The starting design is a nanobody that rests against a mostly helical surface of its target, a PRD domain-containing protein from Clostridium butyricum. Structures and outcomes here all come from computer prediction, and none is a binding measurement.

Target: MNTRKKLNNSIYITLTDHINTLLERAATNAYVKNTMLWDIKRIYRDEFKIARDVVCRINERLGSNFDDNEAASITMHIVNAELETNMKTAVDITKTMTDILNIVKYHFKIIYDEECLSYYRFVTHLLFFTQRVFNSKTYTNDKETDLFDMVKEKYSEMYKCTLKIKEFLYDEYNYDLEDEECLYLTIHIAKVVRESKSL

Starting nanobody: QVQLQESGGGLVQAGGSLRLSCAVSGIDIDDYNMYWYRQAPGKQRELVAIIIIDDVTFYADSAKGRFTISRDNTKNTVYLQMDNLKPEDTAVYYCNAKAWNDNYWGQGTQVTVSS

Predicted complex (target, then binder):
């Protein structure tokens, strides 16, 4: 399994329980839909790839026909374990990441290049950032006064987008995005927008 | 394990040049804002130069026109070319990598500019 530092031990329990339900559902042809399939697929690309391989192996062993909906469900179990959280919080984090990605997408009228490293890194940083939002932790790094002023001037349109995200997080979650968080968000937006295609 | 290792410092006469290197392991510098700072004896640490996405650079007023920050992503290395050096450039020079969730410092390399 690639990338993530550490999986908590509950993954073995929750994933085993999920696989047992797949076995029962395969026996009765009871296939389910995951309403977040698109978002999960684009946000958790590495985890989804693993989950798709798992589904392929299950289908081979059982003669079943599970599709990407089941891969998305397995993906969320992997993500839940990586974040060391509960499923409700993992879903809420995913929805918030989707909303932030959409704010950027519609502000710049772009299509993300989801195969680019800048997109992958932006999404990865968003994941840890939104986890901090839902854990009610404040940003604690040193002030970056010199770079902040330069970035606001050089990347003013990206900074305007960051202010929309700041307003969204305040309105929806009462989270007050710090200036240094705005700085790093602005820089990442600039990088990912540069590598994206116009609509 | 992340390591930033500065090199290329030393003693140089005024008007001379030095090229500092910061070899980085454990992270990909393309995902970080890369900084050079310096600290002279008895003074606060001060910014020298920054390189961010697409090799966009920023310089402190004391460095503009004389210093050039650059990077080589294939070697995972950041450089500071210092030209027309002055005695007031004498300091320990530090490499710094910062991203949204990370902040890493090197150990520094001494630059001494003699009259």
């Amino acid at each position: 399994m690639n990338t993530r530092k550490k999986l908590n031990n509950s993954i073995y329990i929750t994933l085993t329980d999920h696989i047992n339900t797949l076995l029962e559902r395969a026996a009765t042809n009871a296939y389910v839909k995951n309403t977040m399939l698109w978002d999960i697929k684009r946000i958790y690309r590495d985890e989804f790839k693993i989950a798709r391989d798992v589904v392929c192996r299950i289908n081979e062993r059982l003669g079943s026909n599970f599709d990407d909906n089941e891969a998305a469900s397995i993906t969320m179990h992997i993500v839940n374990a990586e974040l060391e959280t509960n499923m409700k919080t993992a879903v809420d984090i995913t929805k918030t990441m989707t909303d932030i990605l959409n704010i950027v997408k519609y502000h710049f009228k772009i299509i993300y290049d989801e195969e680019c490293l800048s997109y992958y890194r932006f999404v990865t940083h968003l994941l840890f950032f939104t986890q901090r939002v839902f854990n009610s932790k404040t940003y604690t790094n040193d002030k970056e006064t010199d770079l902040f002023d330069m970035v606001k001037e050089k990347y003013s349109e990206m900074y305007k987008c960051t202010l929309k995200i700041k307003e969204f997080l305040y309105d929806e979650y009462n989270y007050d995005l710090e200036d240094e968080e705005c700085l790093y968000l602005t820089i990442h937006i600039a990088k990912v927008v540069r590598e994206s295609k116009s609509l | 394990q992340v390591q930033l290792q500065e090199s290329g410092g030393g003693l140089v006469q005024a008007g001379g040049s030095l090229r500092l290197s910061c070899a980085v392991s454990g992270i990909d510098i393309d995902d970080y804002n890369m900084y050079w700072y310096r600290q002279a004896p008895g003074k606060q640490r001060e910014l020298v130069a920054i390189i961010i996405i697409d090799d966009v650079t920023f310089y402190a007023d004391s460095a503009k026109g004389r210093f050039t920050i650059s990077r080589d992503n294939t070697k995972n290395t950041v450089y500071l070319q210092m030209d027309n050096l002055k005695p007031e450039d004498t300091a320990v020079y530090y490499c710094n990598a910062k991203a949204w969730n990370d902040n890493y410092w090197g150990q520094g390399t001494q630059v001494t500019v003699s009259s």

Residues are numbered sequentially along each chain, with no antibody numbering scheme. The nanobody's CDR1 brings acidic side chains to the target's Arg121 and Lys191, while CDR2 lays mostly hydrophobic ones along target residues Leu147, Met150, Tyr155 and Ala190. From CDR3, Trp100 nestles among the target's His125, Leu126, Phe129, Tyr184, Leu185 and His188. Every change is made in the nanobody, and each mutant is compared with the reference, the best design so far.

## Mutant 1: position 98

The first mutant has phenylalanine in place of Lys98, a CDR3 residue that forms a salt bridge with the target's Glu144. Predicted affinity decreases, and the starting design remains the reference. The mutant cannot be placed on the target with confidence, so its contacts are unknown, but losing the charge pair is a plausible cause.

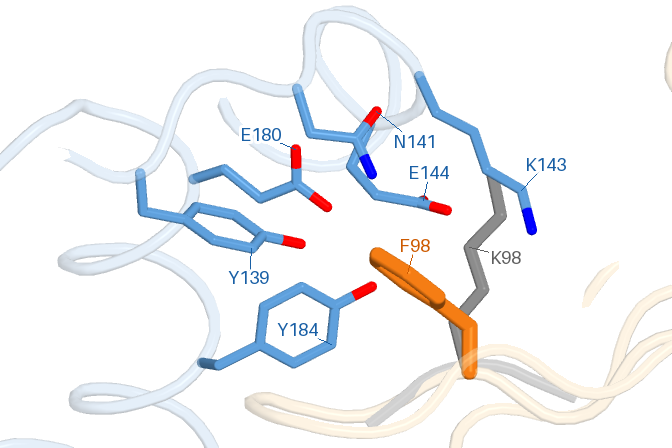
Phenylalanine in place of Lys98 near target Glu144 and Tyr184, with the old side chain gray, the new one orange and target residues blue. Here and below, any dashes link polar atoms that lie close in one sampled model; the description keeps to bonds found in a majority of the models.

## Mutant 2: position 28

Phenylalanine goes in place of Asp28, which forms a salt bridge from CDR1 to the target's Arg121. The mutant ranks about level with the reference and is set aside. The ring leans on target Leu117 instead, and Trp100 gains a hydrogen bond to target His188. Either these compensate or the salt bridge is worth little.

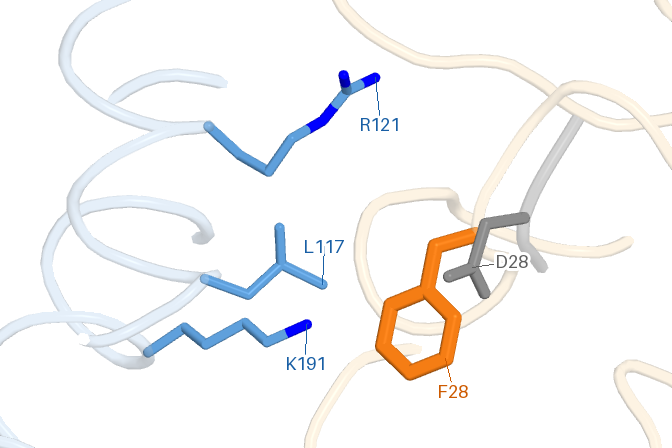
Phenylalanine in place of Asp28, with target Leu117 and Arg121.

## Mutant 3: position 30

Next comes isoleucine in place of Asp30, which holds the target's Lys191 through a salt bridge and a backbone hydrogen bond. Predicted affinity is essentially unchanged, so the reference stays. Isoleucine gives up both links and lies against target Arg121, suggesting that this charge pair is also dispensable.

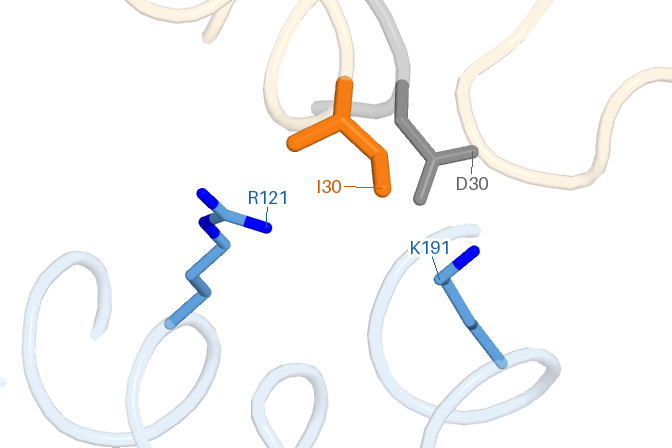
Isoleucine in place of Asp30, with target Arg121 and Lys191.

## Mutant 4: position 56

This mutant carries threonine in place of Val56, a CDR2 residue resting on the target's Lys154. It outperforms the reference in silico and replaces it.

Threonine keeps that contact and adds a hydrogen bond to target Tyr155. It has nearly the shape of valine, with a hydroxyl for one methyl, so it probably gains a polar partner at little cost in fit. Nearby, Ile53 picks up contacts with target His188 and Lys191, while Asp30 lets go of that lysine.

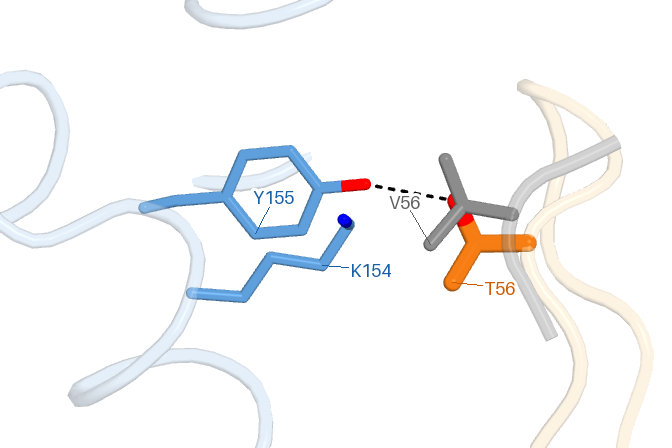
Threonine in place of Val56, with target Lys154 and Tyr155.

## Mutant 5: positions 54 and 58

Two CDR2 changes come together: isoleucine in place of Asp54 and methionine in place of Phe58. In the reference, the aspartate forms a hydrogen bond with target Tyr155 and a salt bridge with target Arg194, and the phenylalanine covers target Leu147 and Met150. Predicted affinity increases, and both changes are carried forward.

Ile54 fits against the target's Tyr155, Ala190, Lys191 and Arg194, making a backbone hydrogen bond with the arginine. Met58 keeps the old ring's partners and adds target Asp146. Lysine and arginine have long carbon stems that can support hydrophobic packing, which may explain the gain, though this mutant alone cannot divide the credit.

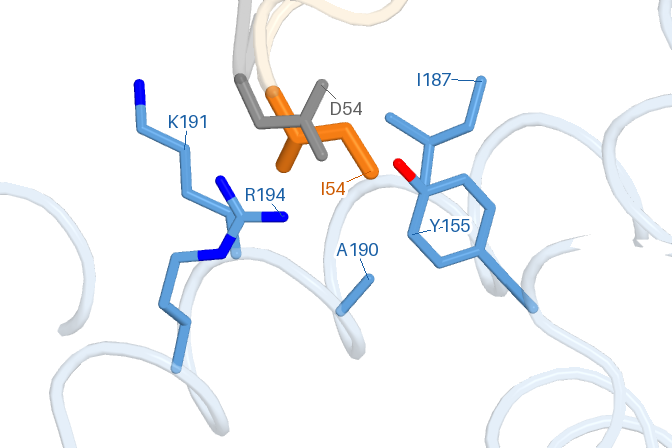
Isoleucine in place of Asp54, with target Tyr155, Ala190, Lys191 and Arg194.

## Mutant 6: position 33

Here CDR1 has tryptophan in place of Asn33, which only grazes the target's Leu147, Tyr184 and Ile187. The mutant ranks far lower and is dropped. The large ring presses on all three and on target Leu183, but Trp100 loses target His125 and His188. Filling this space seems to disturb a more valuable fit next door.

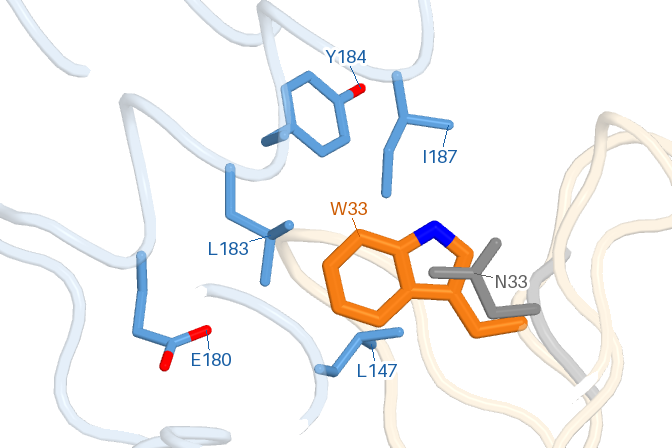
Tryptophan in place of Asn33, with target Leu147, Leu183, Tyr184 and Ile187.

## Mutant 7: position 35

Phenylalanine in place of Tyr35 removes the hydroxyl from a CDR1 residue that touches and hydrogen bonds to the target's Glu144. The two designs perform alike in silico, and tyrosine stays. The ring contacts target Glu144 and Leu147, while the nanobody's Tyr37 takes over the hydrogen bond, which may be why the hydroxyl is not missed.

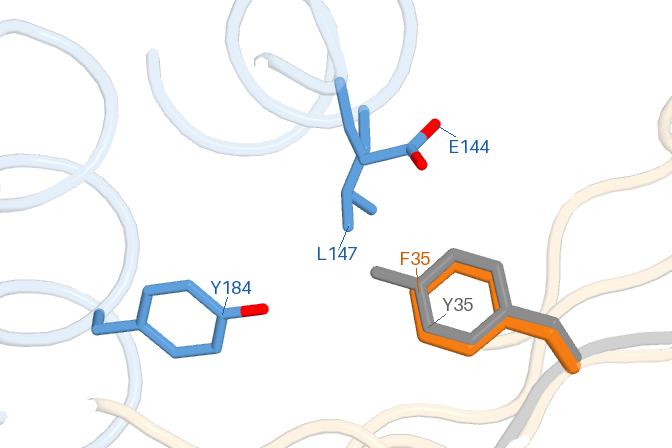
Phenylalanine in place of Tyr35, with target Glu144 and Leu147.

## Mutant 8: positions 33 and 54

This mutant combines tyrosine in place of Asn33 with leucine in place of Ile54. The asparagine skims target Leu147, Tyr184 and Ile187, and the isoleucine sits against target Tyr155, Ala190, Lys191 and Arg194. Predicted affinity decreases sharply, and neither change is kept. No reliable binding arrangement emerges. Bulk at position 33 is a reasonable suspect given the tryptophan result, but leucine's share cannot be separated.

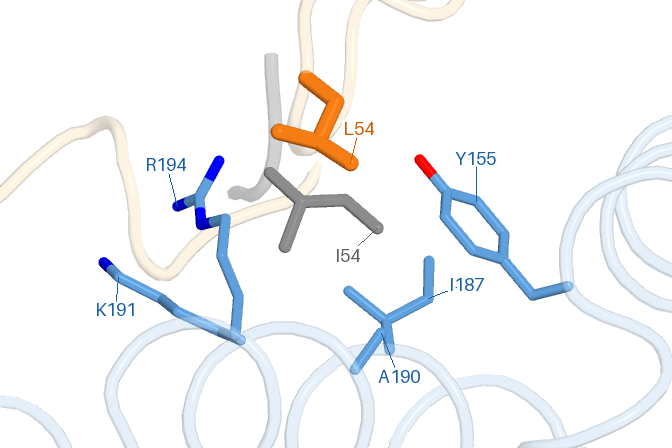
Leucine in place of Ile54, with target Tyr155, Ile187, Ala190 and Arg194.

## Mutant 9: position 54

Aspartate in place of Ile54 restores the original residue at the target's Tyr155, Ala190, Lys191 and Arg194 patch, leaving Met58 as it is. The mutant underperforms in silico, so isoleucine stays. Aspartate manages only a hydrogen bond to target Tyr155, without its former salt bridge. This isolates a benefit from Ile54, most likely its hydrophobic packing.

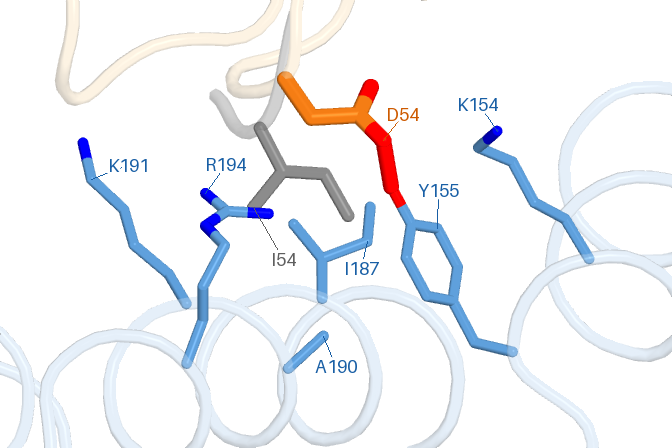
Aspartate in place of Ile54, with target Tyr155, Ala190, Lys191 and Arg194.

## Mutant 10: position 101

In CDR3, proline goes in place of Asn101, which hydrogen bonds to the target's Arg132. The change is expected to hurt and is not kept. Proline contacts target Tyr139 and makes a backbone hydrogen bond with target Asn141, while Trp100 trades target His125, Phe129 and Tyr139 for other neighbors. Proline's rigid ring probably reshapes the loop and shifts the tryptophan.

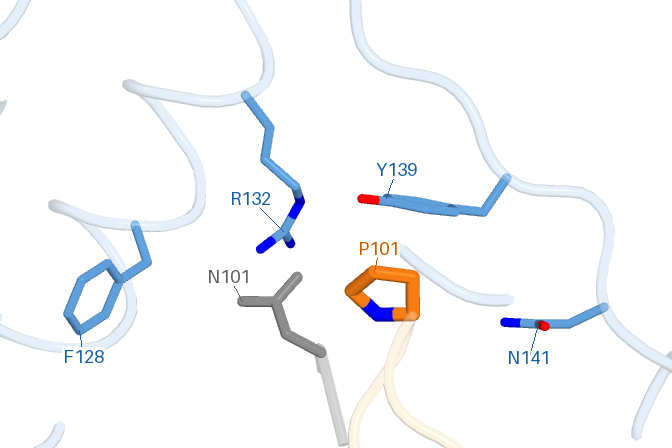
Proline in place of Asn101, with target Arg132, Tyr139 and Asn141.

## Mutant 11: position 99

This time CDR3 has leucine in place of Ala99, which lightly brushes the target's Tyr139 and Tyr184. The ranking hardly moves, and the reference stands. Leucine reaches target His125 as Trp100 loses it, and Asn101 swaps target Arg132 for the backbone of target Thr138 and Thr140. The gains and losses appear to cancel.

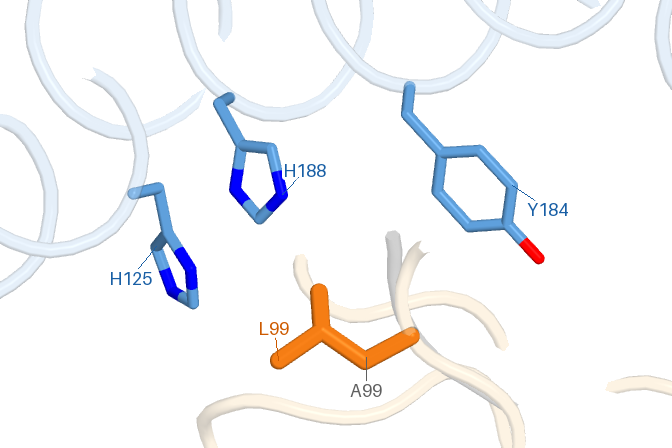
Leucine in place of Ala99, with target His125, Tyr184 and His188.

## Mutant 12: position 33

Leucine goes in place of Asn33, at the edge of the target's Leu147, Tyr184 and Ile187. The mutant underperforms by a wide margin in silico and is discarded. Leucine packs against target Tyr184 and Ile187, and the contacts offer no explanation for the drop. Since tryptophan also fares badly, the site may need a compact, polar residue.

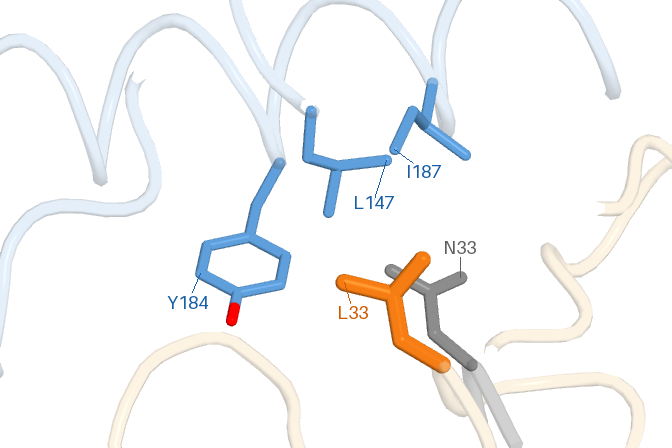
Leucine in place of Asn33, with target Leu147, Tyr184 and Ile187.

## Mutant 13: position 28

With threonine in place of Asp28, the salt bridge partner of target Arg121 becomes neutral. Predicted affinity holds steady, and the change is left behind. Threonine scarcely reaches the arginine, and Asp30 loses its salt bridge to target Lys191. Again, these charge pairs seem to contribute little individually.

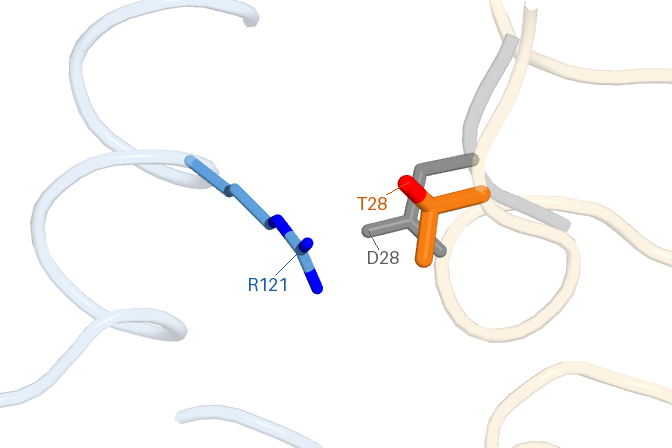
Threonine in place of Asp28, with target Arg121.

## Mutant 14: position 99

Glycine in place of Ala99 removes the methyl group of a residue in only faint contact with target Tyr139 and Tyr184. This mutant ranks higher and becomes the reference.

Glycine itself makes the same faint contacts, but Trp100 gains a hydrogen bond to target Glu181 and Asn101 gains one to target His125. Because leucine is tolerated here, simple crowding is an unlikely explanation. More probably, glycine's backbone freedom lets its neighbors settle better.

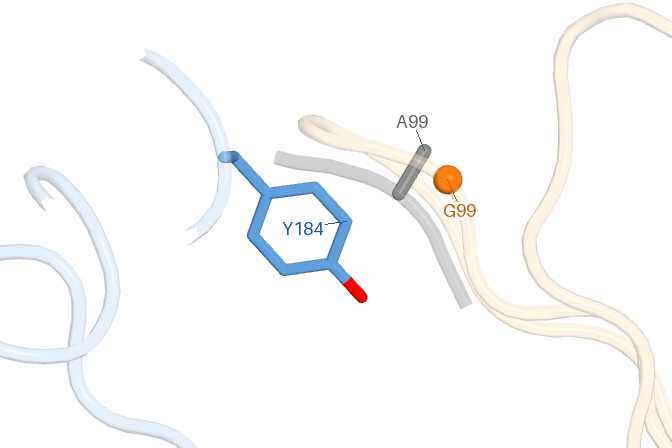
Glycine in place of Ala99, with target Tyr184.

## Mutant 15: position 28

Glutamate in place of Asp28 lengthens the side chain paired with target Arg121. The change is expected neither to help nor to hurt, and aspartate stays. The salt bridge survives, and Asp31 forms another with the same arginine as Asp30 loses its bridge to target Lys191. The charges apparently regroup without net benefit.

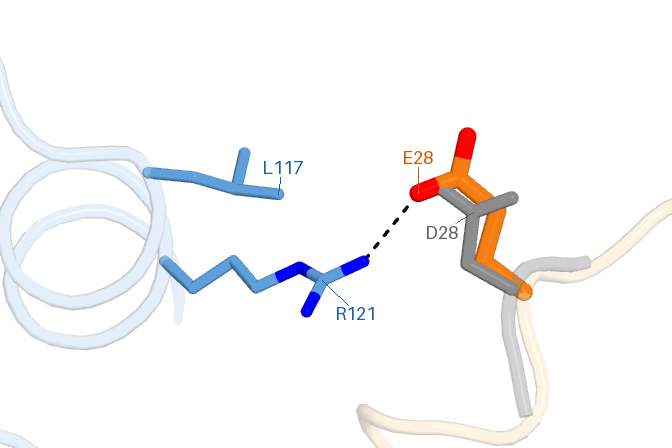
Glutamate in place of Asp28, with target Leu117 and Arg121.

## Mutant 16: positions 31 and 35

This mutant has arginine in place of Asp31 and aspartate in place of Tyr35. Asp31 touches target Arg121 and hydrogen bonds to target His125, while Tyr35 hydrogen bonds to target Glu144. Predicted affinity decreases steeply, and both changes are rejected.

Those hydrogen bonds vanish, and each new residue meets its own charge: Arg31 beside target Arg121, and Asp35 beside target Glu144. Repulsion is the likely cause, though either site or both could be responsible.

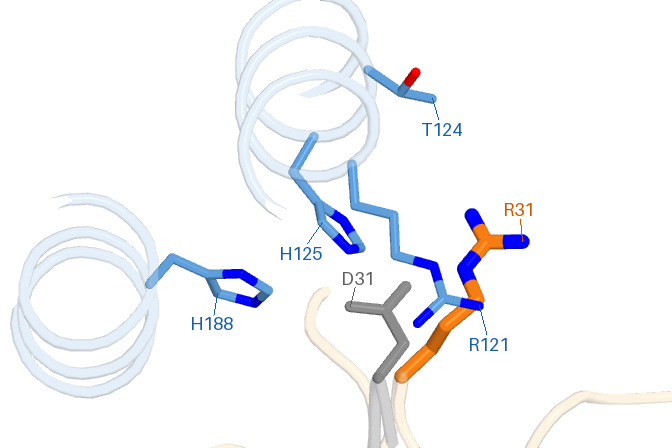
Arginine in place of Asp31, with target Arg121 and His125.

## Mutant 17: positions 56 and 57

CDR2 receives aspartate in place of Thr56 and glutamate in place of Thr57. Thr56 contacts target Met150, Lys154 and Tyr155, hydrogen bonding to the tyrosine, whereas Thr57 only grazes the methionine. The mutant ties with the reference in silico and is not adopted.

Asp56 keeps the hydrogen bond and adds a salt bridge to target Lys154 but loses Met150, and Glu57 stays marginal. The new charge pair may merely offset the lost packing.

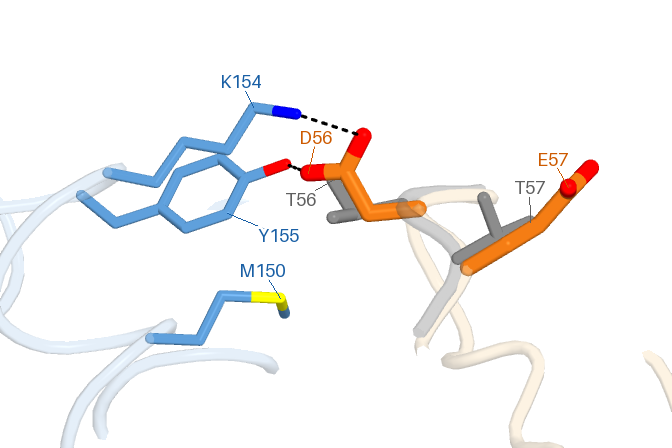
Aspartate in place of Thr56 and glutamate in place of Thr57, with target Met150, Lys154 and Tyr155.

## The final design

Mutant 14 is the best overall, carrying Ile54, Thr56, Met58 and Gly99. It ranks far higher than the starting design, and its interface is predicted with confidence.

Final nanobody: QVQLQESGGGLVQAGGSLRLSCAVSGIDIDDYNMYWYRQAPGKQRELVAIIIIIDTTMYADSAKGRFTISRDNTKNTVYLQMDNLKPEDTAVYYCNAKGWNDNYWGQGTQVTVSS

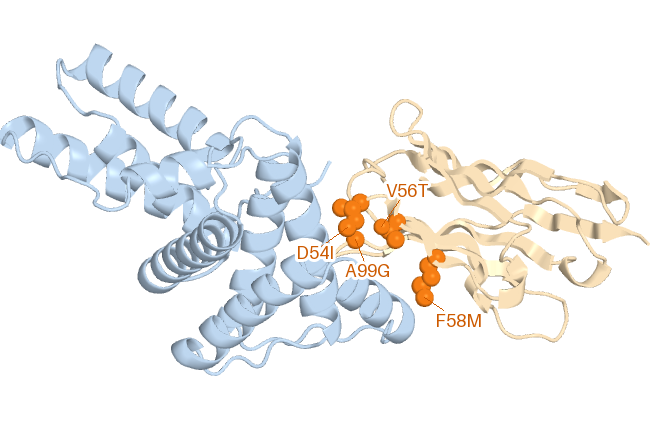
The final complex, with the target pale blue, the nanobody pale orange and the side chains that differ from the start as orange spheres.

The predictions favor a binder that packs against this target through both CDR3 and CDR2. Trp100, though never itself changed, appears to be the anchor among target His125, Phe129, Tyr184, Leu185 and His188. It is best flanked by a flexible glycine at 99 and a hydrogen-bonding asparagine at 101. In CDR2, the target's Tyr155, Ala190, Lys191 and Arg194 patch prefers hydrophobic isoleucine to aspartate at 54, and position 56 suits a small polar side chain that bonds to target Tyr155. Ile50, Ile52 and Met58 cover target Leu147, although methionine's own benefit is unproven.

The predictions also favor keeping Lys98 opposite target Glu144 and a compact, polar asparagine at 33, while positions 28 and 30 are forgiving and 35 can spare its hydroxyl. They weigh against hydrophobic or bulky residues at 33, proline at 101, and the combination of a positive charge facing target Arg121 with a negative one facing target Glu144.